# Mutations in a minibinder against Immunity protein 22

The target is Immunity protein 22 from Bacillota.

Target sequence: MKTYYVWIGTFEECDFEEYWDNETYENETELWKKGQRAKPGEDLKCGFCKEMGLEEFDKKDFWFSVRTSLCNTRELAKDYIADLDEFERKCKEKGILEGNVIWGVSVDDFPDLEPEACGSMAYVGEVEC

Starting binder: MKEKEFSERFKKFLSRNAKRIAEEAKKYYEEEYGPEAEKYYIYYKISENAISFKIAPASLLLQ

All structures and binding outcomes here are computational predictions, not measurements.

## F6Y

In this binder, F6Y is predicted to reduce binding. F6, in the binder's N-terminal loop, rests against target V66, R67 and T68. The mutant cannot be placed reliably on the target; possibly this patch accommodates the added hydroxyl poorly. The starting design remains the incumbent, the best design so far and the parent of the next mutant.

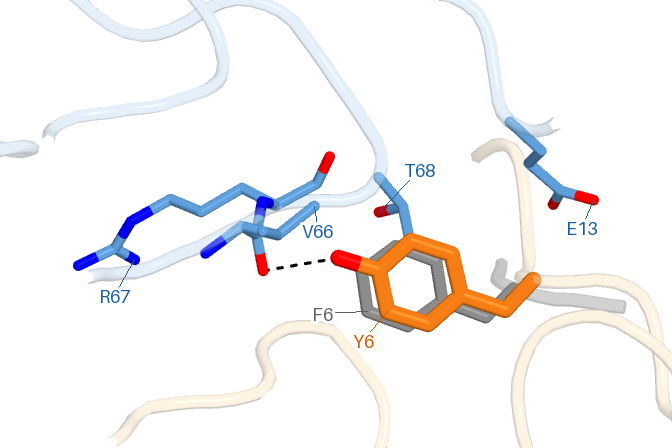
F6Y beside target E13, V66, R67 and T68, with the old side chain gray, the new one orange and target residues blue. Only one of the repeated predictions is pictured each time, with dashes for its possible hydrogen bonds; the text goes by what most predictions agree on, which may be fewer bonds.

## F6I

If F6I is applied, binding is expected to go down. Isoleucine keeps the position hydrophobic, yet the binding mode is again uncertain. Together with F6Y, this suggests that target V66 to T68 prefers a flat, nonpolar ring. F6 stays.

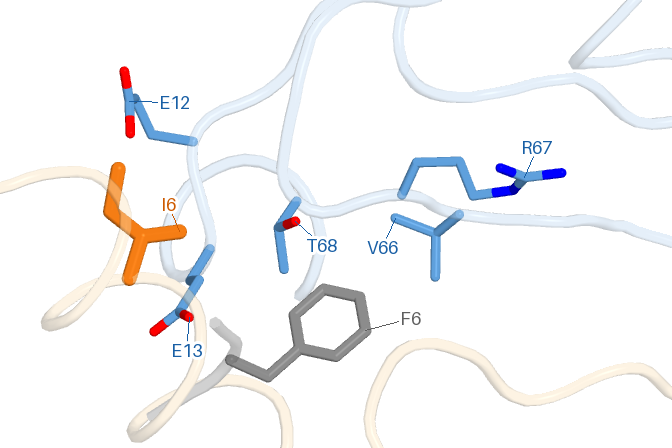
F6I, overlaid on the incumbent's pose, with target E12, E13, V66, R67 and T68.

## I55Y

According to the structural model, I55Y leaves binding essentially unaffected. Binder strand residue I55 touches target K60 and shares a backbone hydrogen bond with F62, whereas tyrosine has no consistent partner. New contacts elsewhere may compensate, including hydrogen bonds from binder Y28 and Y29 to target D109 and D61, respectively. The mutation is not kept.

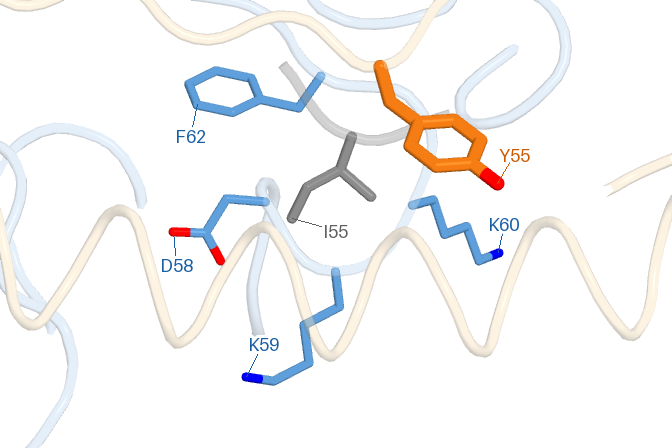
I55Y with target D58, K59, K60 and F62.

## F10N

F10N is likely a large setback for predicted binding. F10, on the binder's first helix, lies against target E13, F16 and E17. A small polar amide probably cannot replace the ring's cover of F16 and the glutamate carbon chains. The mutant has no dependable placement and is dropped.

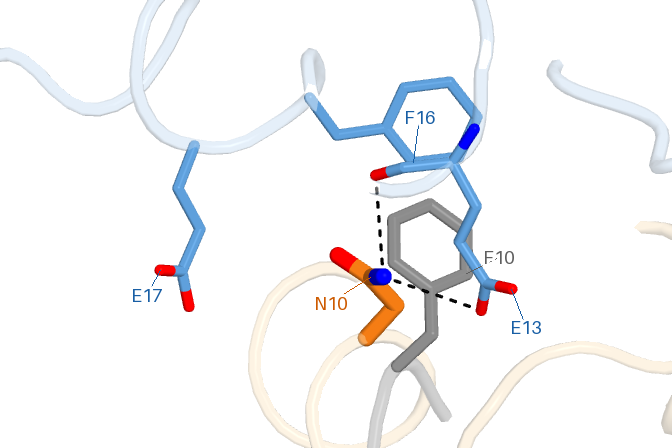
F10N with target E13, F16 and E17.

## I51T

In this binder, I51T boosts predicted binding. Both residues at this loop position touch target V66 and make backbone hydrogen bonds with S65 and V66, consistent with their shared branched shape. Elsewhere, binder R16 gains a salt bridge to target D21, but the local contacts do not explain the improvement. This mutant becomes the incumbent.

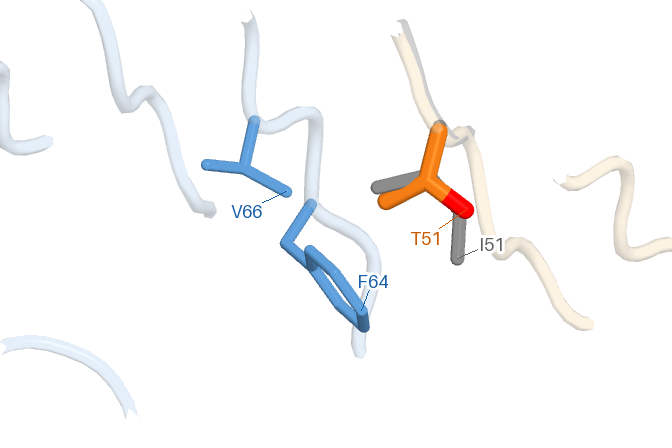
I51T with target F64 and V66.

## I55L

With I55L applied, binding is expected to fall. Leucine keeps isoleucine's contact with target K60 and adds D61. Target D58 gains a salt bridge with binder R20 but also comes near the like-charged binder E24. These mixed changes offer no clear explanation, and I55 is retained.

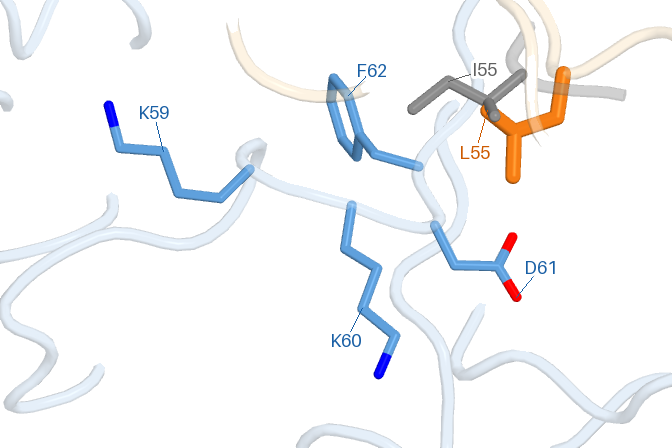
I55L with target K59, K60, D61 and F62.

## F53K

According to the structural model, F53K greatly decreases binding. On the binder's second strand, F53 sits against target F62 and F64 and pairs with the F64 backbone. Lysine presumably puts a charge where an aromatic patch favors a nonpolar partner. No reliable complex emerges, and the incumbent stands.

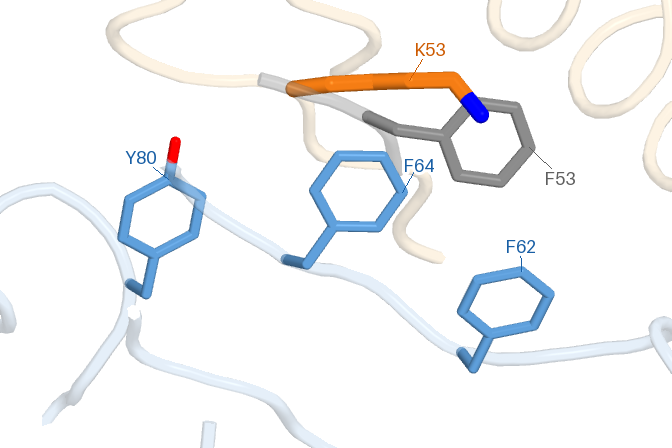
F53K with target F62, F64 and Y80.

## S15N/A50G

S15N/A50G is likely an improvement in modelled binding. Binder helix position 15 has no stable target contact before or after. In the loop, A50 grazes target V66 and R67, while G50 grazes T68. The binder shifts: its T51 pairs with the target T68 backbone, its E3 hydrogen-bonds to target S69, and its R20 bridges to target D58, although some other contacts lapse. Glycine's flexibility may permit the move, but neither mutation is tested alone. Both are carried forward with I51T.

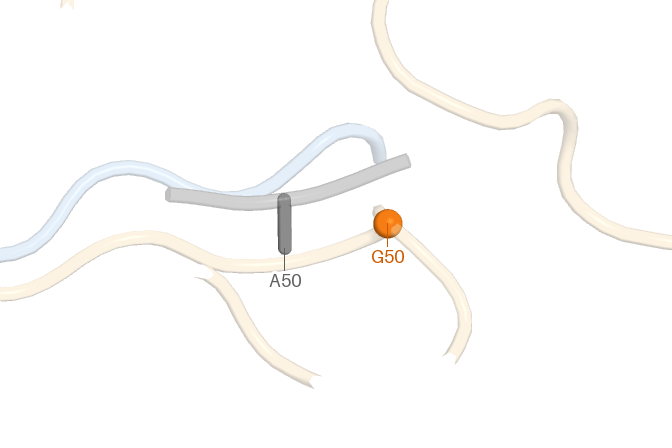
A50G, with the previous binder overlaid on the new pose and no target residue near enough to draw.

## F13A

In this binder, F13A sharply reduces predicted binding. Binder F13 extends from the first helix across target E17, W20 and D21. A methyl group probably leaves much of that surface uncovered. The mutant's position on the target is unresolved, and F13 is kept.

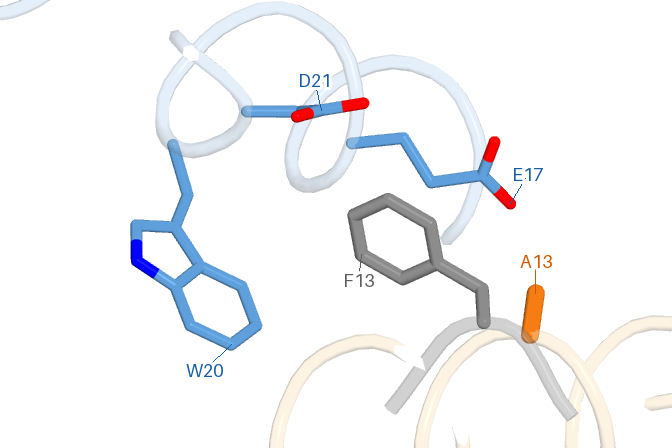
F13A, overlaid on the incumbent's pose, with target E17, W20 and D21.

## S7Y/R9F

If S7Y/R9F is applied, binding is expected to drop steeply. Binder loop residue S7 hydrogen-bonds to target E13, and helix residue R9 forms a salt bridge with target E17. Bulky, uncharged rings seem ill suited to this acidic patch, but the mutant lacks a trustworthy pose and the two effects cannot be separated. Neither mutation is adopted.

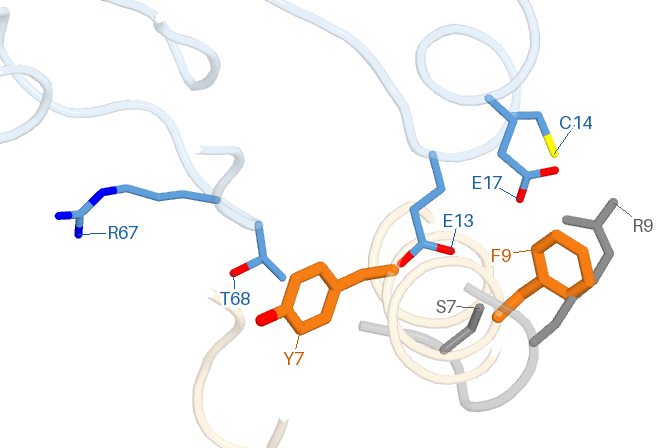
S7Y/R9F, overlaid on the incumbent's pose, with target E13, C14, E17, R67 and T68.

## I21L/L60E

According to the structural model, I21L/L60E strongly decreases binding. At binder position 21, in the first helix, leucine still meets target W20 and D58 but loses F62. In the last helix, L60 lies against target W63 and C129, whereas glutamate finds no lasting partner. The binder also shifts. Lost hydrophobic packing at either site could be responsible, and the pair is discarded.

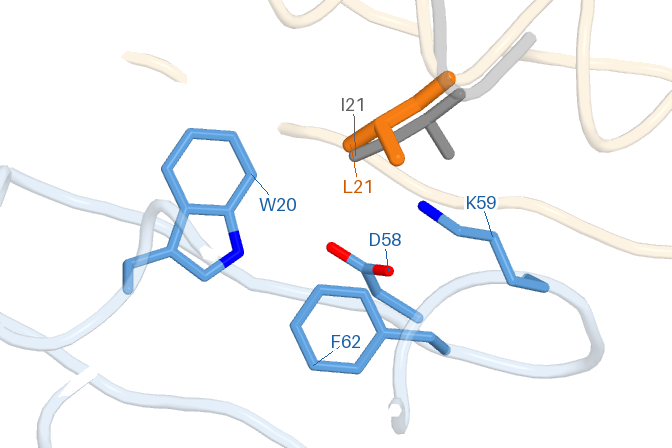
I21L with target W20, D58, K59 and F62.

## R20M

R20M is likely a setback for computed binding. Binder helix residue R20 leans on target E23 and forms a salt bridge with D58, despite lying near positive K59. Methionine keeps only the E23 contact, and binder E24 loses its bridge to target K59. Positive charge appears useful here, and R20 stays.

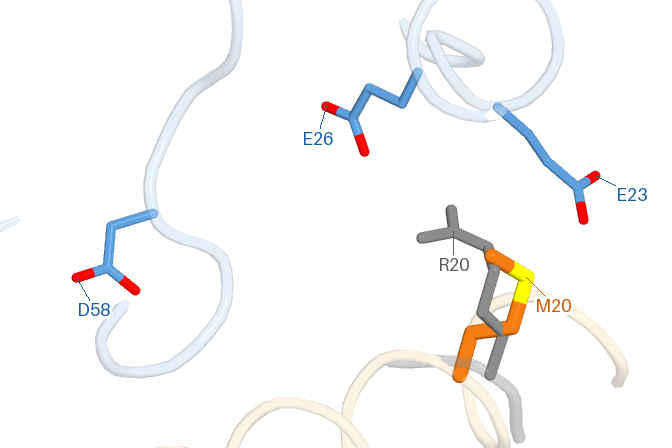
R20M with target E23, E26 and D58.

## Y29R

In this binder, Y29R is predicted to reduce binding greatly. Y29, late in the first helix, only brushes target K60 and D61. Arginine holds no steady contact, and the binder adopts a different pose. Repulsion from nearby target lysines is conceivable, but such light contact does not explain so large a loss. The incumbent is unchanged.

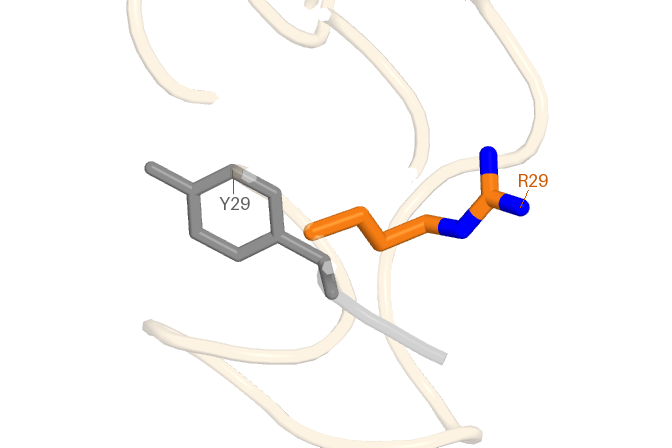
Y29R, with the previous binder overlaid on the new pose and no target residue within drawing range.

## Y28K

If Y28K is applied, predicted binding goes far down. Binder helix residue Y28 rests on target K60, so lysine may replace ring packing with repulsion between like charges. That reading is tentative because the mutant cannot be confidently positioned. Y28 is retained.

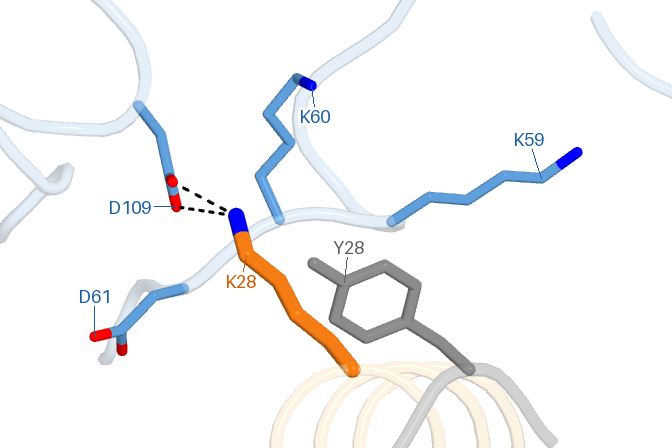
Y28K with target K59, K60, D61 and D109.

## R20Y

According to the structural model, R20Y decreases binding. Tyrosine keeps the contact with target E23 and hydrogen-bonds to E26, but gives up the D58 salt bridge. As with methionine, a neutral side chain seems an incomplete substitute for arginine among these carboxylates. The mutant is set aside.

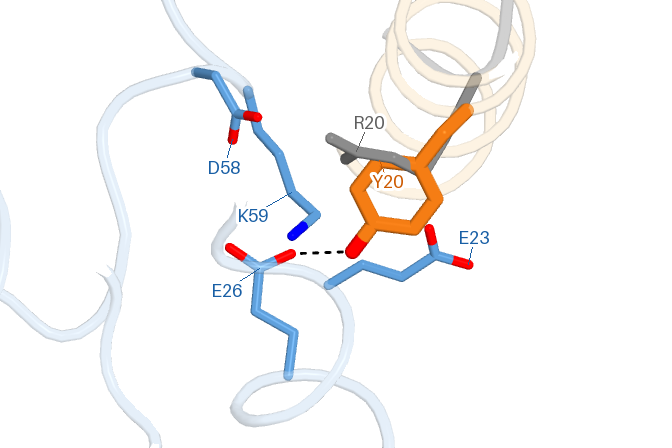
R20Y with target E23, E26, D58 and K59.

## R9Y/L61Y

R9Y/L61Y is likely a major setback for predicted binding. It removes the charge that pairs binder R9 with target E17 and enlarges L61, which meets target Y80 from the binder's last helix. The resulting arrangement is uncertain. Both mutants lacking R9 fare badly, but each carries a second mutation that could be responsible. The incumbent holds.

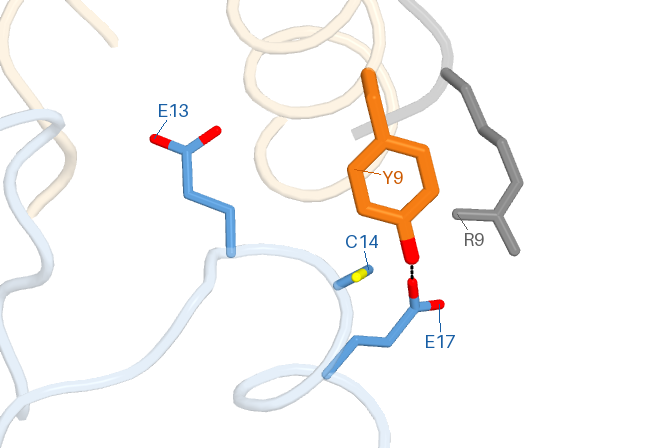
R9Y with target E13, C14 and E17.

## S47G

In this binder, S47G boosts predicted binding. Neither residue at this loop position makes a stable target contact, so the effect is probably indirect, perhaps through backbone freedom. Binder R20 exchanges its salt bridge with target D58 for bridges with D21 and E26, and binder E24 regains packing against target K59, while hydrogen bonds to target S65 and S69 disappear. This mutant becomes the incumbent.

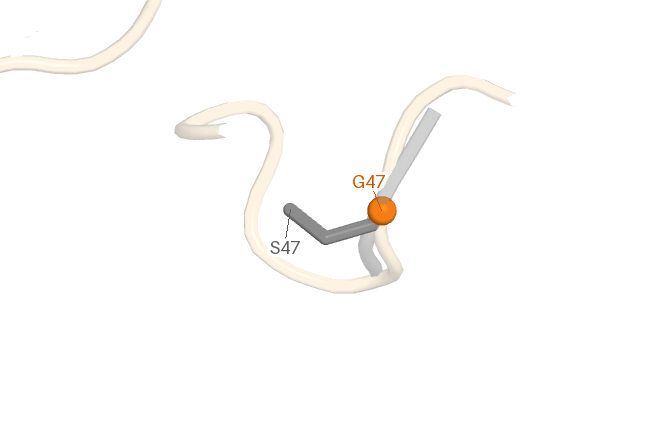
S47G, with no target residue close enough to show.

## The final design

The best design is S15N/S47G/A50G/I51T, with a confidently modelled interface and far better predicted binding than the start.

Final binder: MKEKEFSERFKKFLNRNAKRIAEEAKKYYEEEYGPEAEKYYIYYKIGENGTSFKIAPASLLLQ

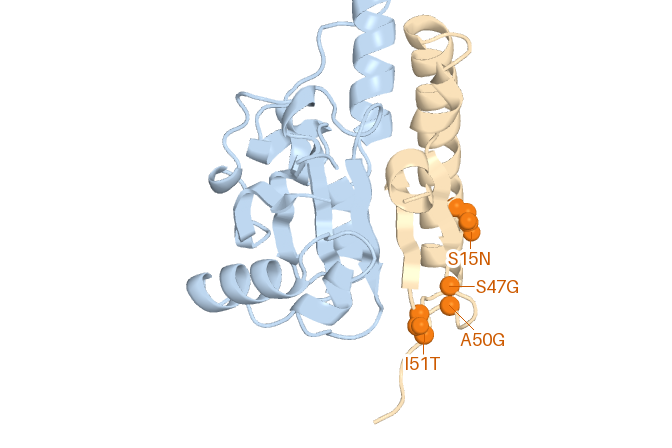
The final complex, with the target pale blue, the binder pale orange and side chains that differ from the start as orange spheres.

## What the target wants from a binder

The predictions favor phenylalanine at binder positions 6, 10, 13 and 53, covering target V66 to T68, F16, W20 and F64. Every replacement tried at these positions lowers predicted binding. Binder T51, F53 and I55 pair through their backbones with target T68, V66 and F64, respectively, two residues further along the target than at the start. Position 55 tolerates tyrosine but, in a later background, not leucine.

The models also prefer arginine at binder position 20, facing acidic target D21, E23 and E26, and tyrosine over a positive residue at 28 and 29, near target K60. The binder's polar S7, charged R9 and aliphatic I21, L60 and L61 seem worth keeping, though that evidence comes only from paired mutations.

Every predicted gain includes a smaller side chain in the binder loop spanning positions 47 to 51. The predictions thus favor adjusting that loop while avoiding loss of the aromatic anchors, charge against hydrophobic patches, and neutral replacements for R20.